Client: How can a small protein grip a helical surface where oily side chains lie among acidic ones and exposed backbone? The target is adenylate kinase from Nostoc linckia, and the binder is a minibinder.

Target: MRIILLSDSNSIKNVQGKKLAEFYTTSYYDWQFLDDPAVVEAAKDILLKPSWIIDSFPRNLSQCRMITEFDFAIYLKLNQESGKLKEVLQYFQQQNRLTTLNASIETETLFGEILDAILPF

Starting binder: QPLEAFKARARFEDGSTDQVAIAITDGKVRLFLRDRGLFVEAERLDDRTFEFEHDGKTYRLTIQ

A model of the two together, with the target as the first chain:
């Protein structure tokens, strides 16, 4: 399972990313403190793995193109959007591969919504 | 062991129900009980039966 977490909130991504990593028994990569050259270097080998949950990457179109295989791109949307994710969201939305969820809800409810969007019956 | 992950309707021994999300990796079973808002590790007893402990009590459920 390979999941891209997108949100203007670092805390919501961190909470949900850790919960997803525990549920799937996989690694959560929080790259929020890396600059663009550093995050590109960190991502190169991780993206090749069969399972990952990533946060704070991709940040631009060039980085989007580094991701050749993934299962879900999940946008945890807040009422106030910064516009910083616009290019990345458009990249996934144009492919019909963006799942958008309301993140202004309780943590366990949001986790349930994420699992509803990605798990089959 | 490949990852298995899916949703199912669960029935408890007391007759109550829940929607459960299940992930199974390398013999580790994780359950999220949606109506209860509860995340637990479980044991798989058979193809459809799971058991977990929560707050000192043992719970058994079957999936449909």
């Amino acid at each position: 399972m390979r999941i891209i977490l997108l949100s203007d909130s670092n805390s919501i991504k961190n909470v949900q990313g850790k919960k997803l990593a525990e549920f799937y028994t996989t690694s959560y990569y929080d790259w929020q403190f890396l600059d663009d050259p550093a995050v590109v270097e960190a991502a190169k080998d991780i993206l090749l793995k069969p399972s990952w949950i990533i946060d704070s990457f991709p940040r631009n179109l060039s980085q989007c193109r580094m991701i050749t295989e993934f299962d879900f791109a999940i946008y945890l949307k807040l009422n106030q959007e910064s516009g910083k994710l616009k290019e990345v969201l458009q990249y996934f939305q144009q492919q019909n591969r963006l799942t958008t969820l309301n993140a202004s809800i309780e943590t366990e409810t949001l986790f349930g919504e994420i699992l509803d969007a990605i798990l089959p019956f | 062991q490949p990852l298995e992950a899916f949703k199912a309707r669960a029935r408890f021994e007391d007759g109550s129900t829940d929607q459960v999300a299940i992930a199974i990796t390398d013999g580790k079973v994780r359950l999220f009980l949606r109506d209860r808002g509860l995340f637990v590790e479980a044991e798989r007893l058979d193809d459809r039966t799971f058991e977990f402990e929560h707050d000192g009590k043992t719970y058994r459920l079957t999936i449909q």

Consultant: It has to bury the oily groups while leaving polar ones a partner or access to water. All structures and binding changes here are computed, not measured. Each mutant is compared with the parent, the best design so far. Replacements are always in the binder, and the residues they contact are the target's.

Client: Predict the consequence of Ala8Ile with Phe32Leu. Ala8 grazes Phe121, while Phe32 lies against Glu108, Phe111, Gly112 and Leu115.

Consultant: Probably much weaker engagement. Ile8 finds no steady contact, Leu32 keeps only Phe111 and Leu115, and salt bridges to Glu113 and Asp116 disappear. Leucine may cover this helix less well than a flat ring, though either replacement could be responsible.

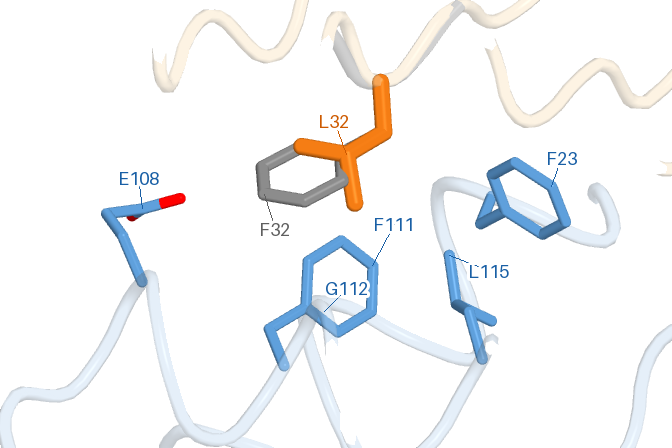
Phe32Leu beside target Phe111, Gly112 and Leu115, with the old side chain gray, the new one orange and target residues blue. Only one of the repeated predictions is pictured each time, with dashes for its possible hydrogen bonds; the discussion ignores those that don't recur across predictions.

Client: Categorise Phe6Trp with Lys28Ile. Phe6 brushes Leu119 and Pro120; Lys28 has no steady partner.

Consultant: Predicted to be affinity-enhancing, so this becomes the parent. Trp6 still only brushes those residues, and Ile28 grazes target Thr25. Elsewhere, binder Thr25 gains a hydrogen bond to Tyr24's backbone and binder Phe39 reaches Lys19. The binder may settle better, but neither replacement can be singled out.

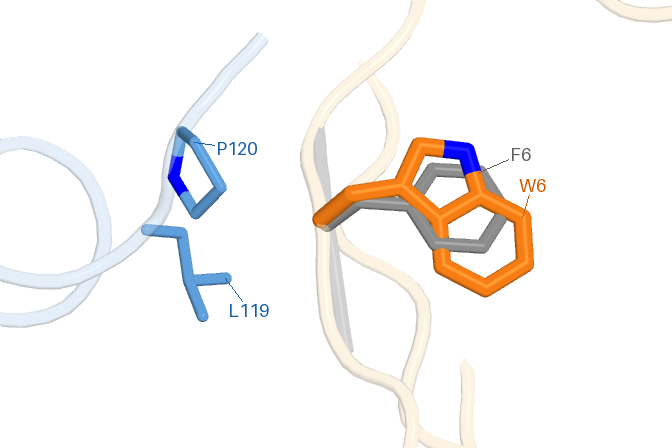
Phe6Trp with target Leu119 and Pro120.

Client: Does Ala21Gly disrupt association? Ala21, on the second strand, rests against Phe23 and Leu115.

Consultant: No, association is predicted to improve, and Gly21 is carried forward. It hardly touches Phe23 and Leu119, while binder Lys7 shifts its packing from Asp116 to Pro120. Removing the methyl may let the sheet seat more comfortably; direct contacts alone don't explain the gain.

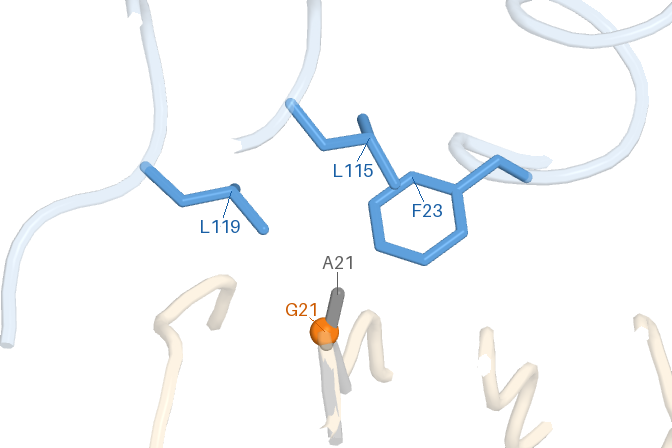
Ala21Gly with target Phe23, Leu115 and Leu119.

Client: What follows from Leu3Met with Gly37Ala? Leu3, in a loop, touches Tyr24, and Gly37 skims Glu108.

Consultant: Probably no change in engagement, so the parent stays. Met3 adds Met1 and Ala37 leans on Glu108, but these peripheral contacts seem to count for little.

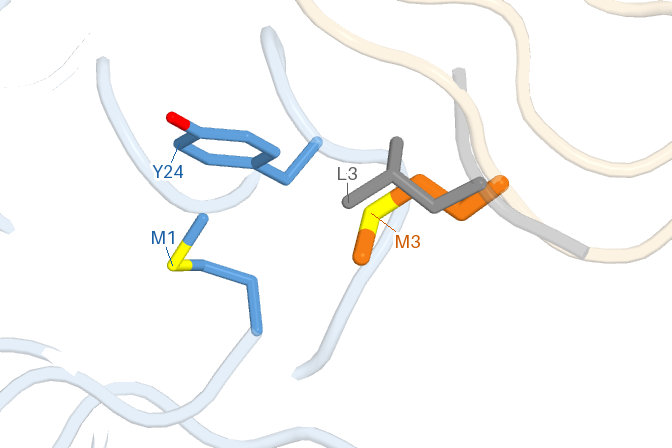
Leu3Met with target Met1 and Tyr24.

Client: Categorise Gln19Ile with Ala23Ser. Gln19 hydrogen-bonds to Asp116, and Ala23 sits against target Phe23.

Consultant: Affinity-reducing, by prediction. Ser23 keeps its contact and adds a hydrogen bond to Phe23's backbone, but Ile19 loses Asp116 and only grazes Phe121. An oily group beside that acid may be unfavorable, though the two effects aren't separated.

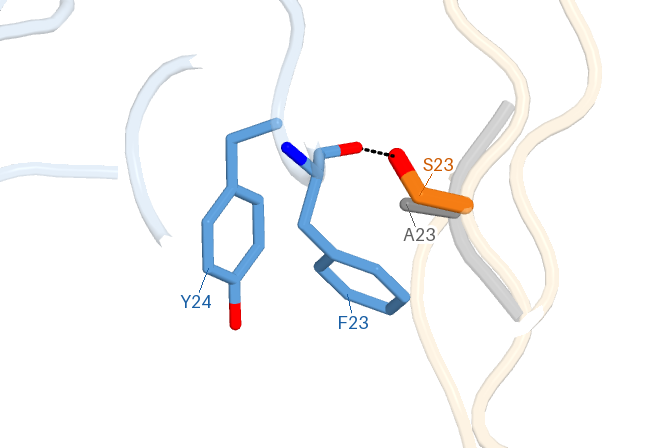
Ala23Ser with target Phe23 and Tyr24.

Client: Do Gly21Ala and Thr25Leu disrupt association? Gly21 is in faint contact with Phe23 and Leu119; binder Thr25 touches target Thr25 and bonds to Tyr24's backbone.

Consultant: Yes, the model expects weaker association. Ala21 presses on Phe23 again, and Leu25 keeps the Thr25 contact without the hydrogen bond. That fits the earlier preference for glycine, although the lost bond may also matter.

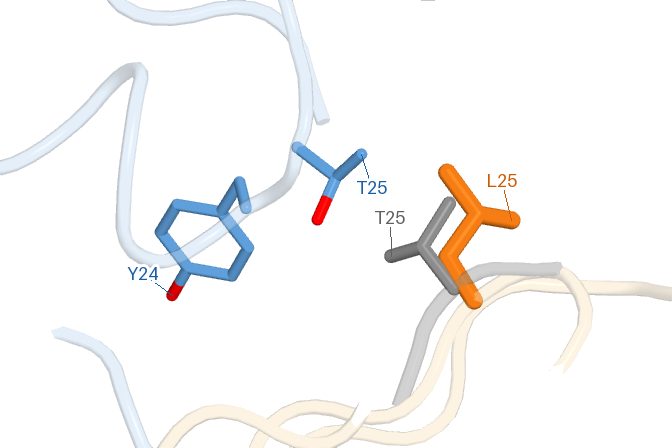
Thr25Leu with target Tyr24 and Thr25.

Client: Predict the effect of Thr25Lys with Arg30Asn. Binder Thr25 has those same partners. Arg30, on the third strand, touches Glu22 and Phe23, forming a salt bridge and a backbone hydrogen bond with Glu22.

Consultant: Probably stronger engagement, and this is the new parent. Lys25 bonds to target Thr25's backbone. Asn30 gives up the salt bridge but bonds to the backbones of both Glu22 and Phe23. Exposed carbonyls at a helix end plausibly suit such donors, though the credit belongs to the pair.

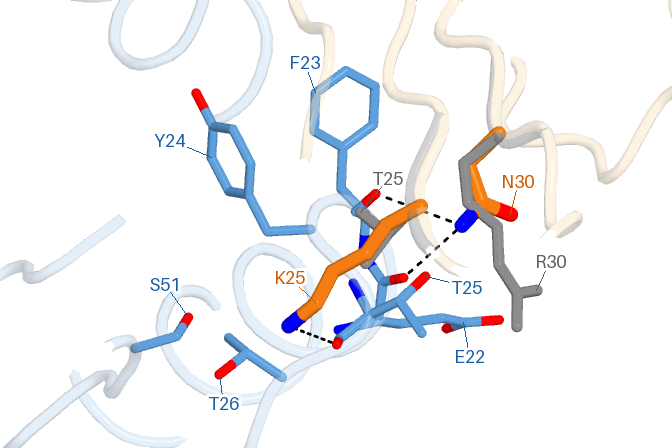
Arg30Asn and Thr25Lys with target Glu22, Phe23, Tyr24 and Thr25.

Client: Categorise Phe39Met. Phe39, on the fourth strand, lies against Glu22, Phe23 and Phe111.

Consultant: Predicted to be affinity-neutral, leaving the parent unchanged. Met39 retains those contacts and adds Lys19, so a flexible hydrophobic chain apparently serves as well as the ring.

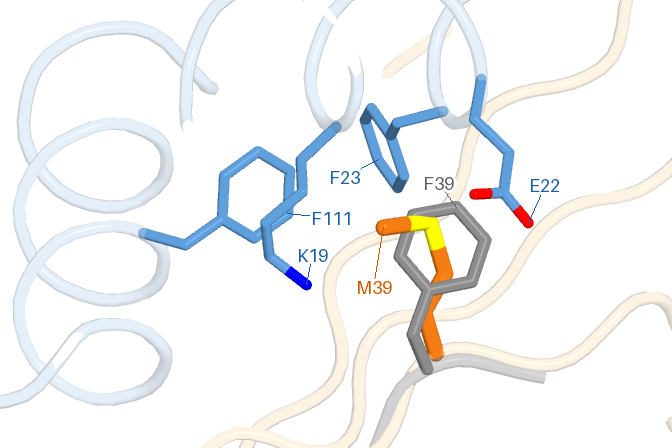
Phe39Met with target Lys19, Glu22, Phe23 and Phe111.

Client: Does Ala23Ser with Phe39Leu disrupt association? Both original residues touch Phe23, and Phe39 also meets Glu22 and Phe111.

Consultant: No, association is expected to be unaffected. Ser23 again bonds to Phe23's backbone, while Leu39 loses Phe111. Serine being tolerated here hints that Gln19Ile caused the earlier decline, though the parent has since changed.

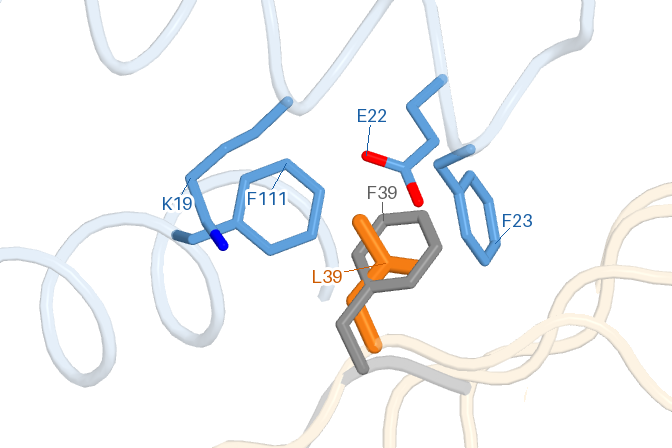
Phe39Leu with target Lys19, Glu22, Phe23 and Phe111.

Client: Predict the consequence of Lys7Arg with Gly37Lys. Lys7, on the first strand, forms a salt bridge with Asp116, bonds to the backbones of Asp116, Leu119 and Pro120, and touches Phe121. Gly37 skims Glu108.

Consultant: Probably no change in engagement. Arg7 preserves the salt bridge and hydrogen bonds. Lys37 adds a salt bridge to Glu106 and a hydrogen bond to Thr109, perhaps too exposed to water to help.

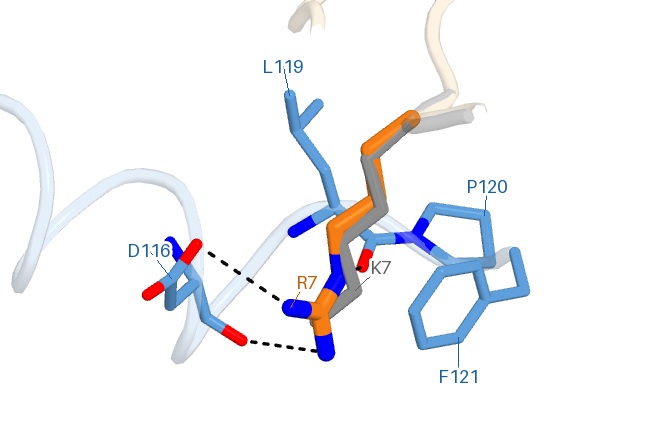
Lys7Arg with target Asp116, Leu119, Pro120 and Phe121.

Client: Categorise Ala5Leu with Phe32Ile. Ala5 rests against Tyr24, and Phe32 covers Phe111, Gly112 and Leu115.

Consultant: Strongly affinity-reducing, in the prediction. The model cannot place this mutant reliably, so its contacts are unknown. Losing the ring is again suspect, but Leu5 could also crowd Tyr24.

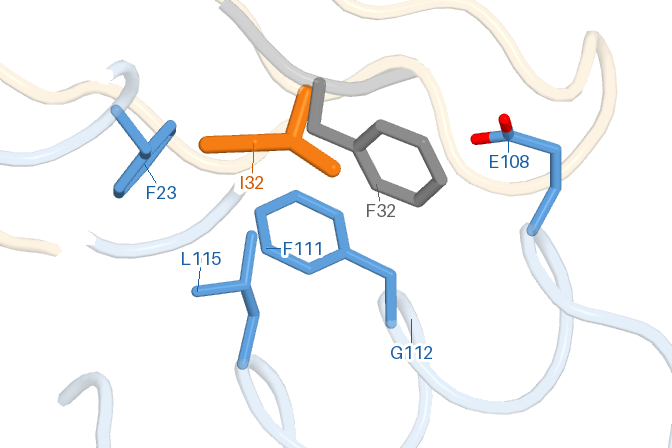
Phe32Ile, laid onto the parent's pose, with target Phe111, Gly112 and Leu115.

Client: Do Gln19His and Phe39Arg disrupt association? Gln19 bonds to Asp116; Phe39 touches Glu22, Phe23 and Phe111.

Consultant: No, predicted association is about the same. His19 has no steady partner, and Arg39 trades the aromatic contacts for a salt bridge with Glu22. Gln19's hydrogen bond thus looks dispensable, unless the new bridge compensates.

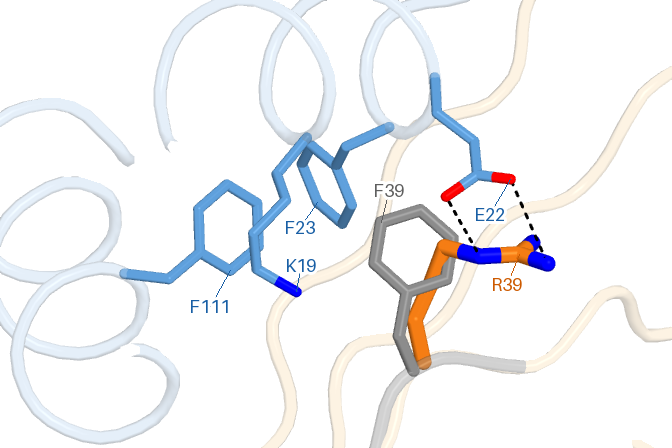
Phe39Arg with target Glu22, Phe23 and Phe111.

Client: What about Arg34Glu with Phe39Tyr? Arg34, in a loop, touches Gly112 and forms salt bridges with Glu113 and Asp116. Phe39 has the contacts just named.

Consultant: Probably weaker engagement. Glu34 puts negative charge near Asp116, and binder Lys7 loses its salt bridge there. Tyr39 bonds to Glu22's backbone but loses Phe111. Repulsion is the likelier cause, though it isn't isolated.

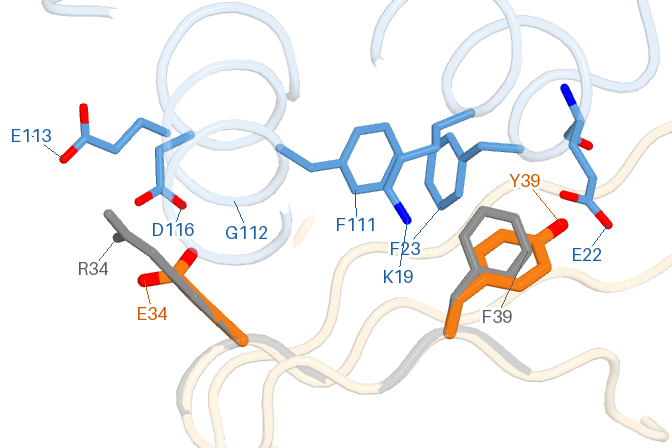
Phe39Tyr and Arg34Glu with target Glu22, Phe23, Glu113 and Asp116.

Client: Categorise Lys7Leu with Phe32Lys. Lys7 engages Asp116 and the target's tail, Leu119 to Phe121; Phe32 covers Phe111, Gly112 and Leu115.

Consultant: Predicted to be severely affinity-reducing, with no trustworthy bound arrangement. Leucine cannot form a salt bridge, and lysine would bring charge to an oily patch. Either might suffice.

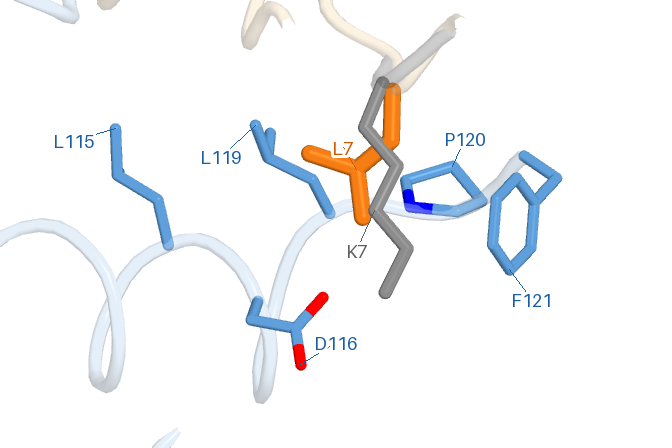
Lys7Leu, laid onto the parent's pose, with target Asp116, Leu119, Pro120 and Phe121.

Client: Does Arg34Ile alone disrupt association? Arg34 touches Gly112 and pairs with Glu113 and Asp116.

Consultant: No, association is computed to be essentially unaffected. Ile34 keeps only Gly112. Those salt bridges apparently add little, perhaps because water solvates the charges equally well.

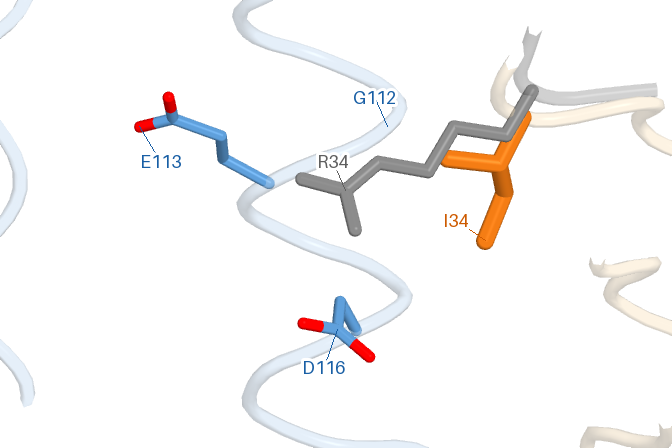
Arg34Ile with target Gly112, Glu113 and Asp116.

Client: Predict the consequence of Leu3Val with Ala23Arg. Leu3 touches Tyr24, and Ala23 touches Phe23.

Consultant: Probably far weaker engagement. Val3 leaves Tyr24 and merely grazes Pro120. Arg23 reaches Phe23 and Tyr24, bonding to the latter's backbone, but binder Lys25 loses target Thr25. The bulky arginine may push this edge apart, and the shorter valine may contribute.

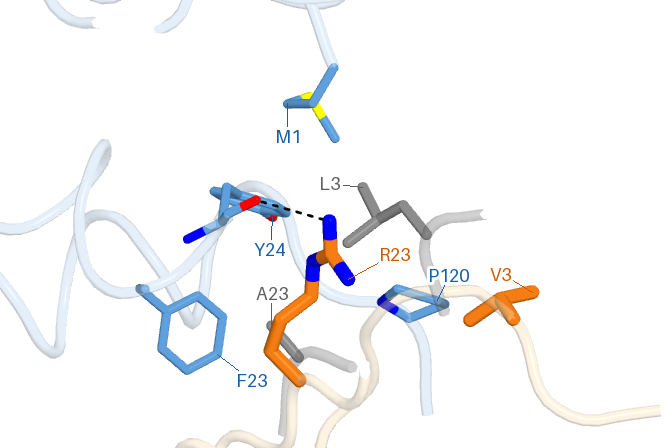
Ala23Arg and Leu3Val with target Phe23, Tyr24 and Pro120.

Client: Categorise Leu31Tyr with Arg34Tyr. Leu31 brushes Phe23, while Arg34 meets Gly112, Glu113 and Asp116.

Consultant: Expected to be affinity-reducing. Tyr31 still only brushes Phe23. Tyr34 loses the salt bridges but touches Gly112 and Asp116, bonding to Asp116's backbone. The contacts don't explain the decline; Tyr31 might disturb the binder's own fold.

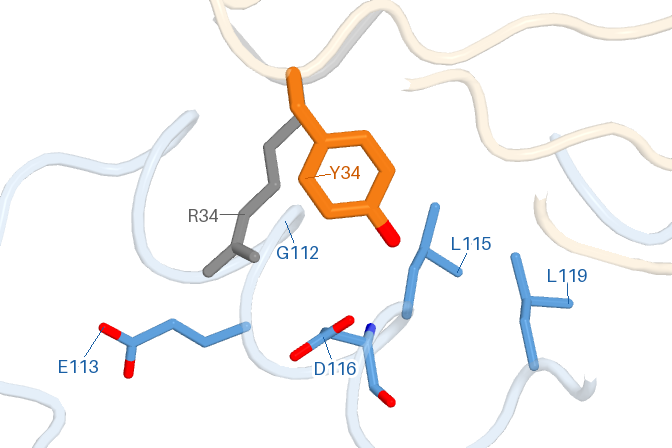
Arg34Tyr with target Gly112, Glu113 and Asp116.

Client: Does Arg34Trp disrupt association, given Arg34's contacts with Gly112, Glu113 and Asp116?

Consultant: No, predicted association hardly changes. Trp34 lies against Gly112, Leu115 and Asp116 and bonds to Gly112's backbone. A large ring evidently fits, which points more suspicion at Tyr31 in the previous mutant.

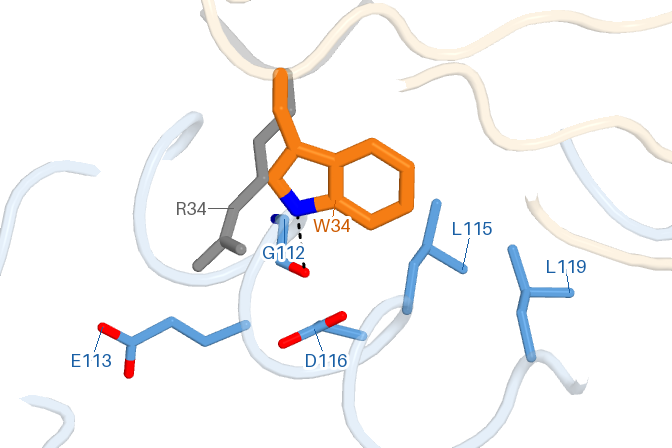
Arg34Trp with target Gly112, Leu115 and Asp116.

Client: Which design is best overall?

Consultant: The one carrying Phe6Trp, Ala21Gly, Thr25Lys, Lys28Ile and Arg30Asn. It is predicted to bind far better than the start, with a confidently modelled interface.

Final binder: QPLEAWKARARFEDGSTDQVGIAIKDGIVNLFLRDRGLFVEAERLDDRTFEFEHDGKTYRLTIQ

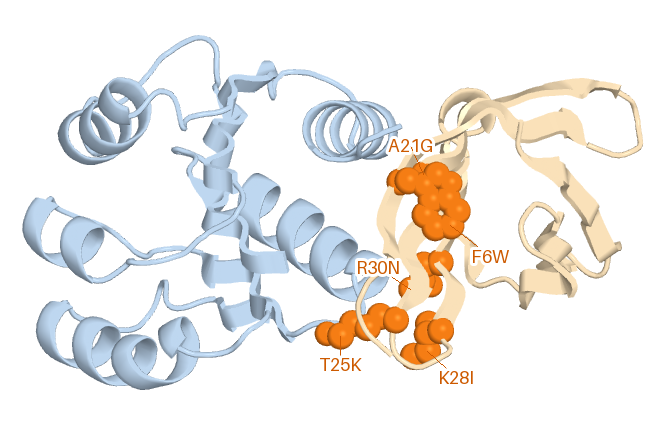
The final complex, with the target pale blue, the binder pale orange and side chains that differ from the start as orange spheres.

Client: What does this target want from a binder?

Consultant: The predictions favor phenylalanine at binder position 32, over target Phe111, Gly112 and Leu115. Every mutant lacking it fares far worse, though each has a second replacement. They also favor lysine or arginine at 7, facing Asp116 and the tail's backbone. Near target Phe23, they favor glycine at 21 and a small residue at 23, with donors such as Lys25 and Asn30 meeting the backbone from target Glu22 to Thr25. Trp6 and Ile28 help as a pair.

Binder positions 34, 37 and 39 are more forgiving, and extra contacts there bring no predicted gain. The paired mutants suggest avoiding an acid at 34, bulk at 23 or 31, and an oily side chain at 7 or 19.